# Fitting a nanobody to a strand edge of EutN

An exposed β-strand edge poses a double chemical problem: a partner must satisfy its backbone hydrogen-bonding groups while accommodating the greasy and charged side chains around them. Here that edge belongs to the bacterial ethanolamine utilization protein EutN.

Target sequence: MTLCRVTGSVTTTIKHESLRGKTLLVCQPIDPATGADRGKTMVAVDTVQAGVGDTVLVLDEGTAARKILGEPAAPIRTVITAIVDTVIVDGA

Starting nanobody: EVQLVESGGGLVQPGGSLRLSCAASGFTYEGIYEYWVRQAPGKGLEWVSEIDDDDDDTKYPQSVRGRFTISRDNAKNTLYLQMNSLRPEDTAVYYCAKDELEPRSPSRVRLYIVRGQGTLVTVSS

A model of the two together, with the target as the first chain:
Amino acid sequence: MTLCRVTGSVTTTIKHESLRGKTLLVCQPIDPATGADRGKTMVAVDTVQAGVGDTVLVLDEGTAARKILGEPAAPIRTVITAIVDTVIVDGA
Amino acid sequence: EVQLVESGGGLVQPGGSLRLSCAASGFTYEGIYEYWVRQAPGKGLEWVSEIDDDDDDTKYPQSVRGRFTISRDNAKNTLYLQMNSLRPEDTAVYYCAKDELEPRSPSRVRLYIVRGQGTLVTVSS
């Protein structure tokens, strides 16, 4: 799983039927402690009603993503699986 | 009680090697990463290595790539940092860190990041 910031959404005509009615969000991988960007953005299917500015967990594994979506033929590898609603840093 | 305990720091000459250990206990939930950070005197925290909990993929910044190696012993619940070809600029307090994801609801999690108390590495002639 990858920790990401939602930075945008995709508002295009969806041509593949397995993606019809699904929300696509742009996700920027980030460092958990600093929030700094780490790597390239990705597009993921939202299953958790995330919005721009949310911190989310992204699954980037095509077989698991298709199972979660219930779309065995979908051309999708990435799914938003959770919103991180709080980050707590504890220096014990 | 969640704990991370670092050990293995000390004084070493330039070009030398050290192996740091980090013993973890009390964690209940899965996390995303285990990692090392360091703080040189008078400076902020710098990330120096990480290992992914799922696939053991490792990453390093350019400043340490090729010299430092992160590893994990699952049987001992211990994270390691092997440091080779040490330089005076590697002098810092080294902290291990581990995150965990506490479920809040089916679609929401809380991310905890726990850091140890640190172990001092001094690289000096």
């Amino acid at each position: 799983m990858t920790l990401c910031r939602v930075t945008g959404s995709v508002t295009t005509t969806i041509k593949h039927e397995s993606l019809r009615g699904k929300t696509l969000l742009v996700c920027q991988p980030i460092d958990p402690a600093t929030g700094a960007d780490r790597g390239k953005t990705m597009v993921a299917v939202d299953t958790v009603q995330a919005g721009v500015g949310d911190t989310v967990l992204v699954l980037d594994e095509g077989t698991a993503a298709r199972k979660i979506l219930g779309e065995p033929a979908a051309p999708i590898r990435t799914v938003i699986t959770a919103i991180v609603d709080t980050v707590i840093v504890d220096g014990a | 009680e969640v704990q991370l305990v670092e050990s293995g720091g000390g004084l070493v000459q330039p070009g030398g090697s050290l192996r740091l250990s980090c013993a973890a206990s009390g964690f209940t939930y899965e996390g995303i990463y285990e990692y090392w950070v360091r703080q040189a005197p008078g400076k902020g925290l710098e990330w120096v290595s990480e290992i992914d909990d799922d696939d053991d993929d490792t990453k390093y910044p350019q400043s340490v790539r090729g010299r430092f190696t992160i590893s994990r012993d699952n049987a001992k619940n211990t994270l390691y940092l092997q440091m080779n070809s040490l330089r005076p600029e590697d002098t810092a307090v080294y902290y291990c860190a581990k995150d965990e994801l506490e479920p809040r609801s089916p679609s929401r999690v809380r991310l905890y990041i726990v850091r140890g108390q640190g172990t001092l590495v001094t690289v000096s002639s």

All structures and binding outcomes here are computed, and none has been tested experimentally. Numbering is sequential along each chain, rather than by an antibody scheme, and residues are the nanobody's unless marked as the target's.

In the starting design, the first baseline, CDR3 residues 107 to 113 pair backbone to backbone with target I83 to D90.

## R to K at position 104, S to F at 107, I to H at 113

What do these three CDR3 substitutions do? They are predicted to impair binding severely. In the baseline, R104 grazes target D85, S107 meets target V48, and I113 rests on target P32 and V89. The mutant cannot be placed reliably, so no contact explains the loss.

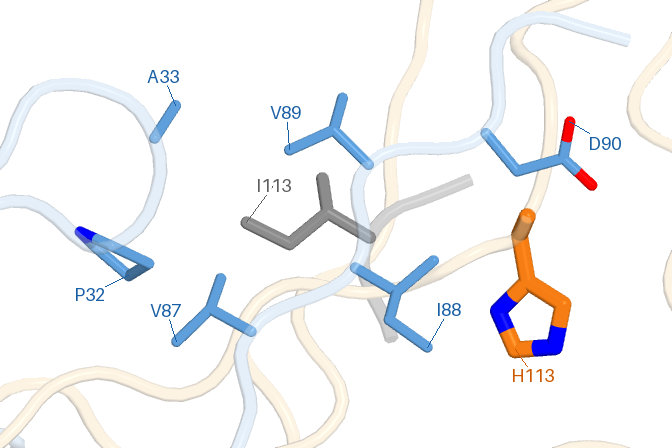
I to H at 113, overlaid on the baseline pose near target P32 and V89, with the old side chain gray, the new orange and target residues blue. These views use one predicted model apiece and draw its polar contacts as dashes; the description keeps to bonds found in a majority of the models.

## Y to L at position 33, I to W at 113

What if CDR1 loses an aromatic side chain and CDR3 gains one? Predicted binding improves greatly, and this mutant becomes the baseline. W113 keeps isoleucine's contacts and adds target A33, suggesting that the broad indole covers this nonpolar patch better. L33 gives up tyrosine's contact with target P32 and only brushes target M1. Elsewhere, R108 gains a salt bridge to target D85, and framework W47 meets target R38. Neither substitution can take sole credit.

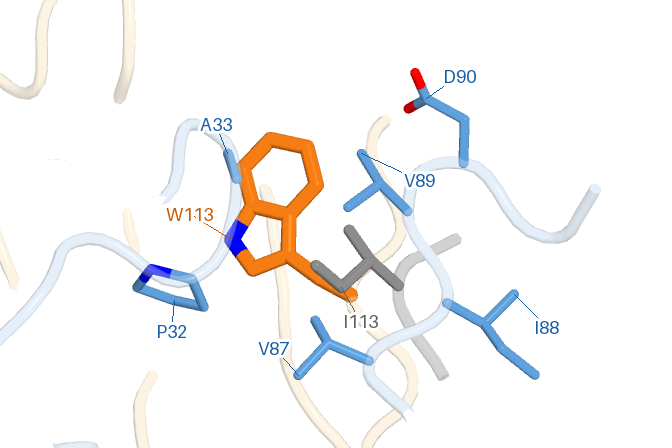
I to W at 113, beside target P32, A33 and V89.

## L to Y at position 33, W to L at 113

How does restoring tyrosine work alongside leucine at 113? The pair is predicted to impair binding. Y33 regains target P32, but L113 holds only target A33, losing the other packing and the backbone bonds to target I88 and D90. K59 also approaches target R38, a like charge.

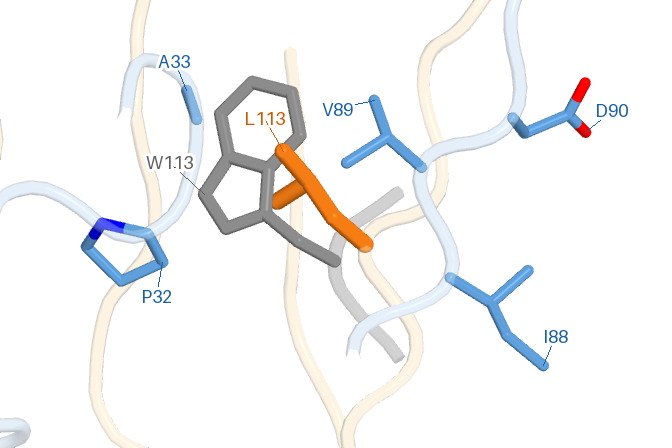
W to L at 113, beside target P32, A33 and V89.

## D to V at position 52, S to T at 107, R to M at 108

What comes of making CDR2 and CDR3 less polar? Modelled binding is badly impaired, and no dependable pose emerges. D52 only skims target M1 in the baseline, whereas R108 pairs with target D85. Neutral methionine cannot replace that salt bridge, which may contribute.

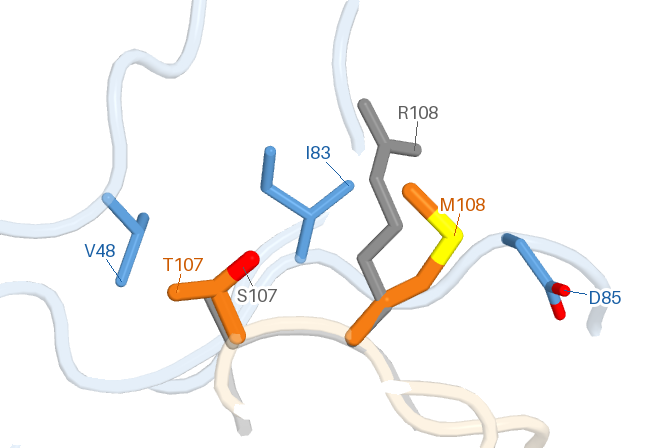
S to T at 107 and R to M at 108, with target V48, I83 and D85.

## S to I at position 107, R to S at 108

Suppose one CDR3 residue grows while its neighbour shrinks: what follows? A large impairment of binding is predicted. I107 retains serine's contacts, but S108 scarcely reaches target I83 and D85, and V109 loses target A82. R104 takes over the salt bridge to target D85, apparently without making up the loss.

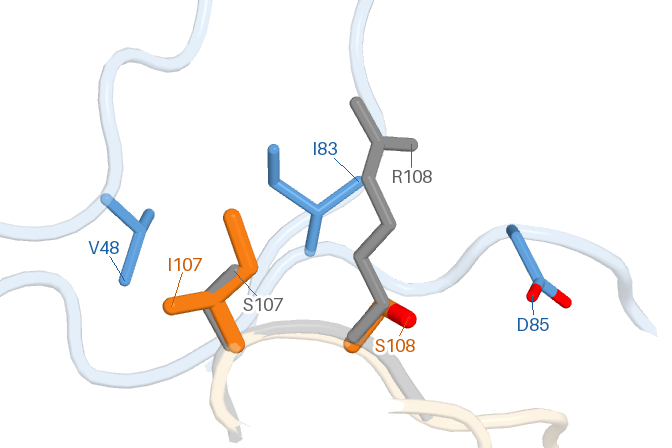
S to I at 107 and R to S at 108, with target V48, I83 and D85.

## L to N at position 101, R to K at 108

How do asparagine and lysine fare in CDR3? Together they are predicted to impair binding sharply. Polar N101 largely withdraws from target L57, and K108 loses the salt bridge to target D85. Positive charge alone may not replace arginine's longer reach and forked tip, though the lost leucine packing could also be responsible.

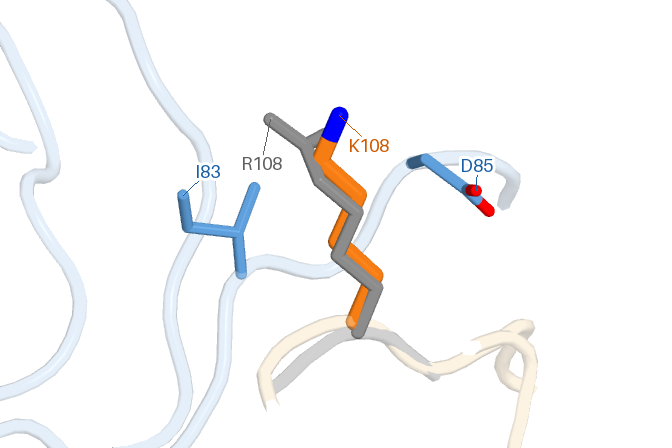
R to K at 108, near target I83 and D85.

## E to S at position 50, S to T at 107

What is the effect of these small hydroxyl residues? Predicted binding is heavily impaired. In CDR2, S50 loses glutamate's salt bridge to target R38. T107 keeps serine's contacts, yet neighbouring R108 loses its bridge to target D85. The broken charge pairs are a plausible cause.

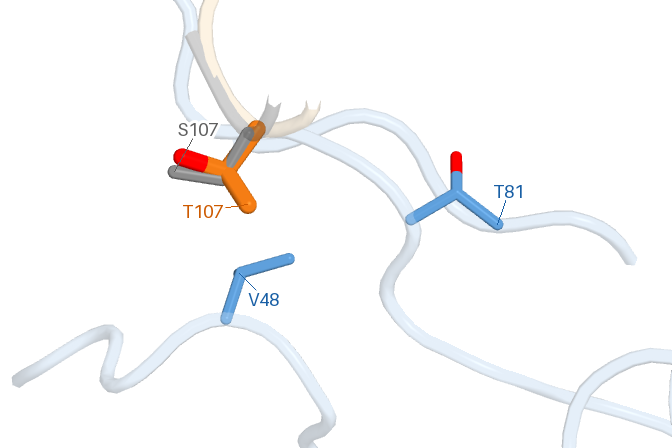
S to T at 107, near target V48 and T81.

## I to L at position 32, D to N at 55, S to L at 107

What does one substitution in each CDR bring? This mutant is predicted to improve binding and becomes the baseline. L107 keeps target V48 and the backbone bond to target I83, perhaps covering the valine better than serine does. L32 holds target M1 but loses target L57, and position 55 has no stable contact before or after. The contacts do not settle which substitution helps.

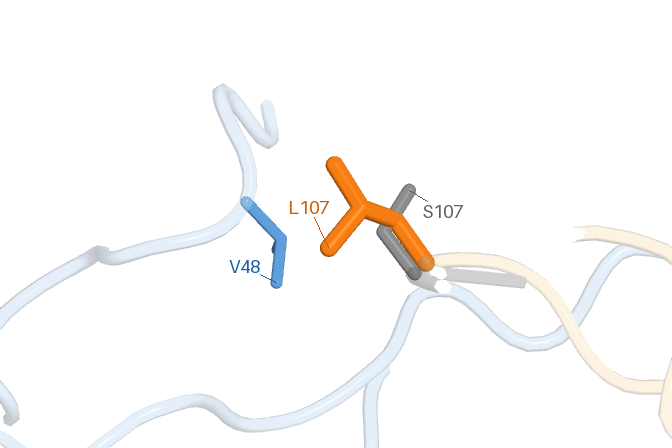
S to L at 107, next to target V48.

## R to N at position 110, Y to M at 112, W to I at 113

How does the paired strand respond to smaller side chains? Binding is predicted to be greatly impaired. N110 trades packing on target T86 and I88 for a hydrogen bond to the former's backbone, while M112 and I113 keep their predecessors' partners. Farther away, Y35, W47 and D52 lose target P32, R38 and M1 respectively, suggesting a wider shift.

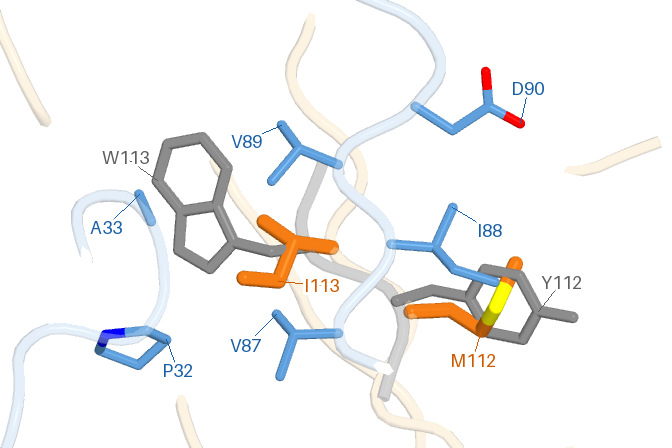
W to I at 113 and Y to M at 112, with target P32, I88 and V89.

## E to I at position 50, R to K at 104

What happens when an acid turns hydrophobic and one base replaces another? The model predicts impaired binding. I50 cannot form the salt bridge to target R38, the likelier cause, since position 104 loses only a glancing contact with target D85. Y35, W47 and D52 again lose their contacts.

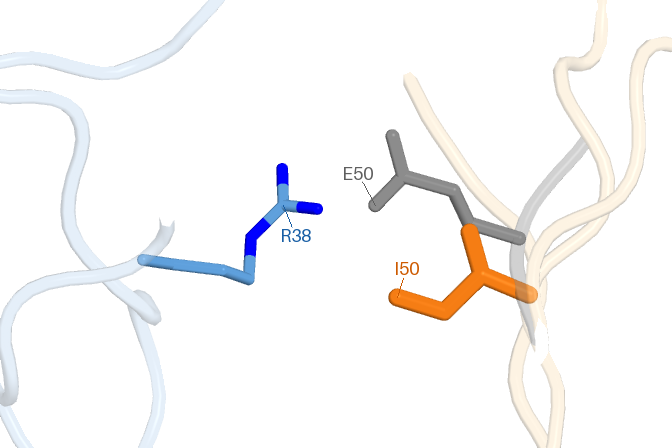
E to I at 50, beside target R38.

## L to F at position 107, R to A at 108

How do a ring and a methyl group serve in CDR3? They are expected to impair binding severely, and the mutant has no trustworthy placement. Alanine cannot form a salt bridge with target D85, and phenylalanine might crowd target V48, but both explanations are inferences.

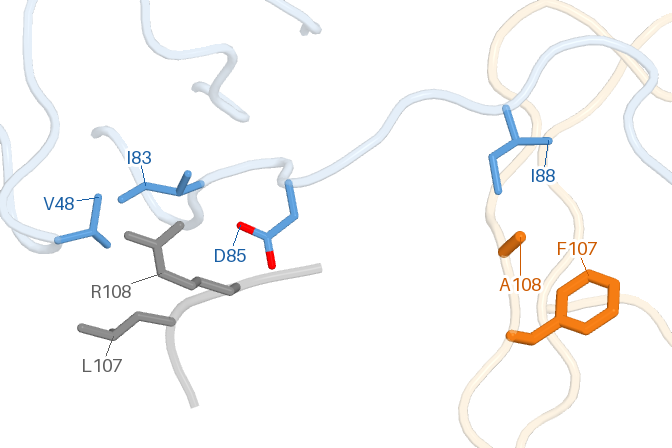
L to F at 107 and R to A at 108, overlaid on the baseline pose near target V48 and D85.

## L to S at position 32, W to H at 113

What does added polarity in CDR1 and CDR3 do? It strongly impairs predicted binding, leaving the pose uncertain. Smaller, more polar residues probably replace poorly the packing of L32 on target M1 and of W113 on target P32, A33 and V89.

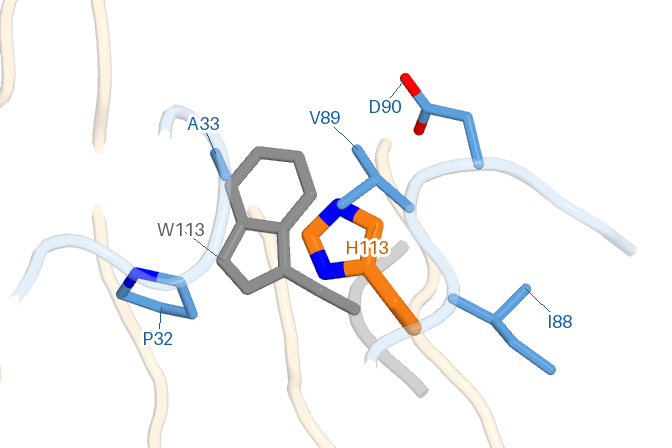
W to H at 113, overlaid on the baseline pose near target P32, A33 and V89.

## L to I at position 107, L to N at 111

What follows from replacing two CDR3 leucines? Computed binding is greatly impaired, with no reliable complex to inspect. Baseline L111 lies against target L3 and V87, where an amide would plausibly shed water without finding polar partners. Isoleucine beside target V48 may also contribute.

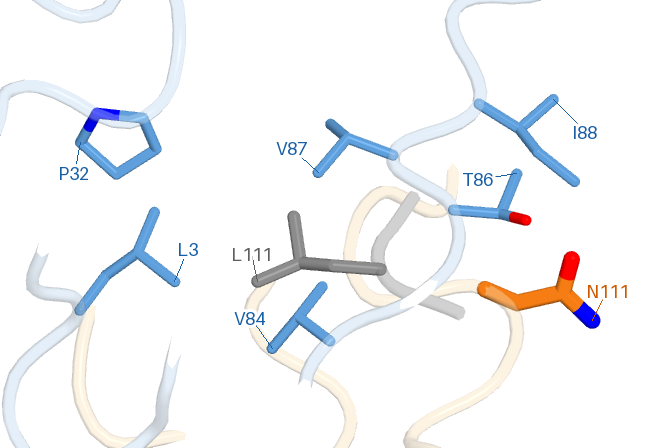
L to N at 111, near target L3 and V87.

## L to Q at position 33, V to I at 109, R to E at 110

How do an amide, extra bulk and a charge reversal combine? They are predicted to impair binding substantially. Q33 gains a hydrogen bond to the target M1 backbone and I109 adds target L57, but E110 nearly loses target T86 and I88, and Y35 and D52 lose their contacts. Arginine's long chain may suit that surface better than glutamate does.

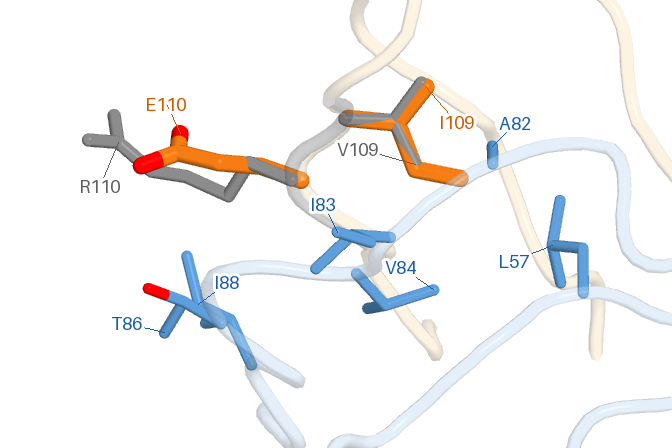
V to I at 109 and R to E at 110, with target L57, T86 and I88.

## L to I at position 32, R to Y at 108, V to I at 109

What if two isoleucines accompany a tyrosine? The prediction is for severely impaired binding, without a credible pose. Tyrosine cannot supply the charge that pairs with target D85. The effects of I32 near target M1 and I109 near target A82 and V84 remain unresolved.

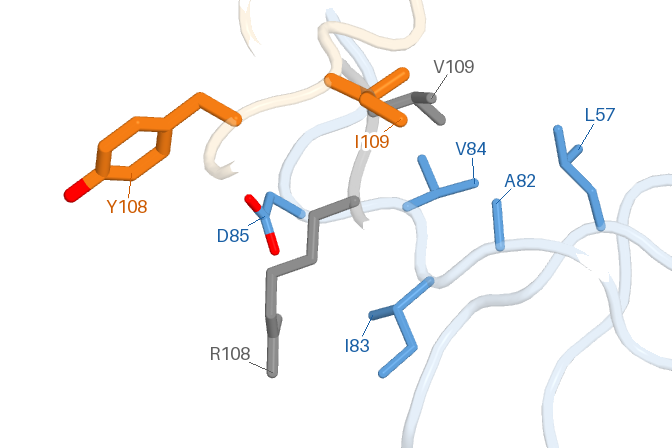
V to I at 109 and R to Y at 108, overlaid on the baseline pose near target V84 and D85.

## E to T at position 50, D to P at 52, L to F at 111

What results from removing two CDR2 acids and enlarging a CDR3 side chain? This combination is predicted to impair binding. F111 keeps leucine's contacts and adds target P32, which Y35 loses. The salt bridge to target R38 and the hydrogen bond to the target M1 backbone both disappear, probably outweighing any gain.

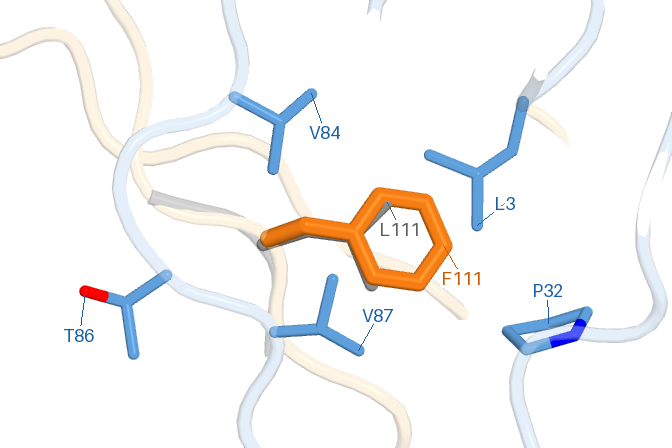
L to F at 111, near target L3, P32 and V87.

## The resulting design and what the target wants

The best design carries I to L at position 32, Y to L at 33, D to N at 55, S to L at 107 and I to W at 113. Its predicted binding is greatly improved over the start, and its interface is modelled with moderate confidence.

Final sequence: EVQLVESGGGLVQPGGSLRLSCAASGFTYEGLLEYWVRQAPGKGLEWVSEIDDDNDDTKYPQSVRGRFTISRDNAKNTLYLQMNSLRPEDTAVYYCAKDELEPRSPLRVRLYWVRGQGTLVTVSS

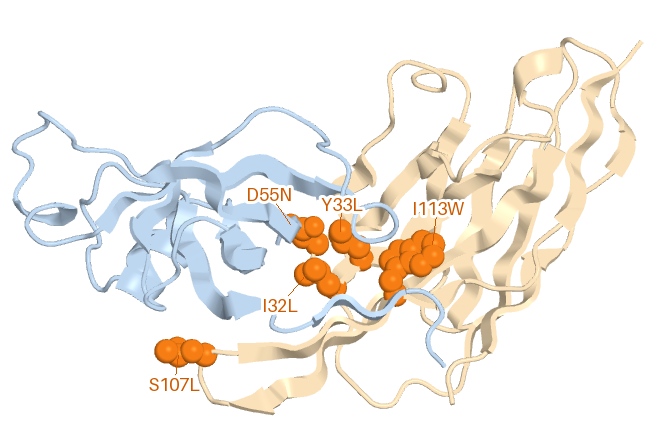
The final complex, with the target pale blue, the nanobody pale orange and side chains that differ from the start as orange spheres.

The predictions favor a CDR3 strand paired with target I83 to D90 and carrying hydrophobic side chains at alternate positions: L107 on target V48, V109 on target A82 and V84, L111 on target L3 and V87, and a broad W113 over target P32, A33 and V89. Between them, they favor R108 paired with target D85, and large side chains, R110 and Y112, along target I88. Support comes from E50 opposite target R38, D52 at the target M1 backbone, and L101 on target L57.

The predictions disfavor mutants that break either salt bridge or put polar residues at 101, 111 or 113, and new contacts elsewhere need not repay lost ones. Because every mutant combines substitutions, each single-position preference remains an inference.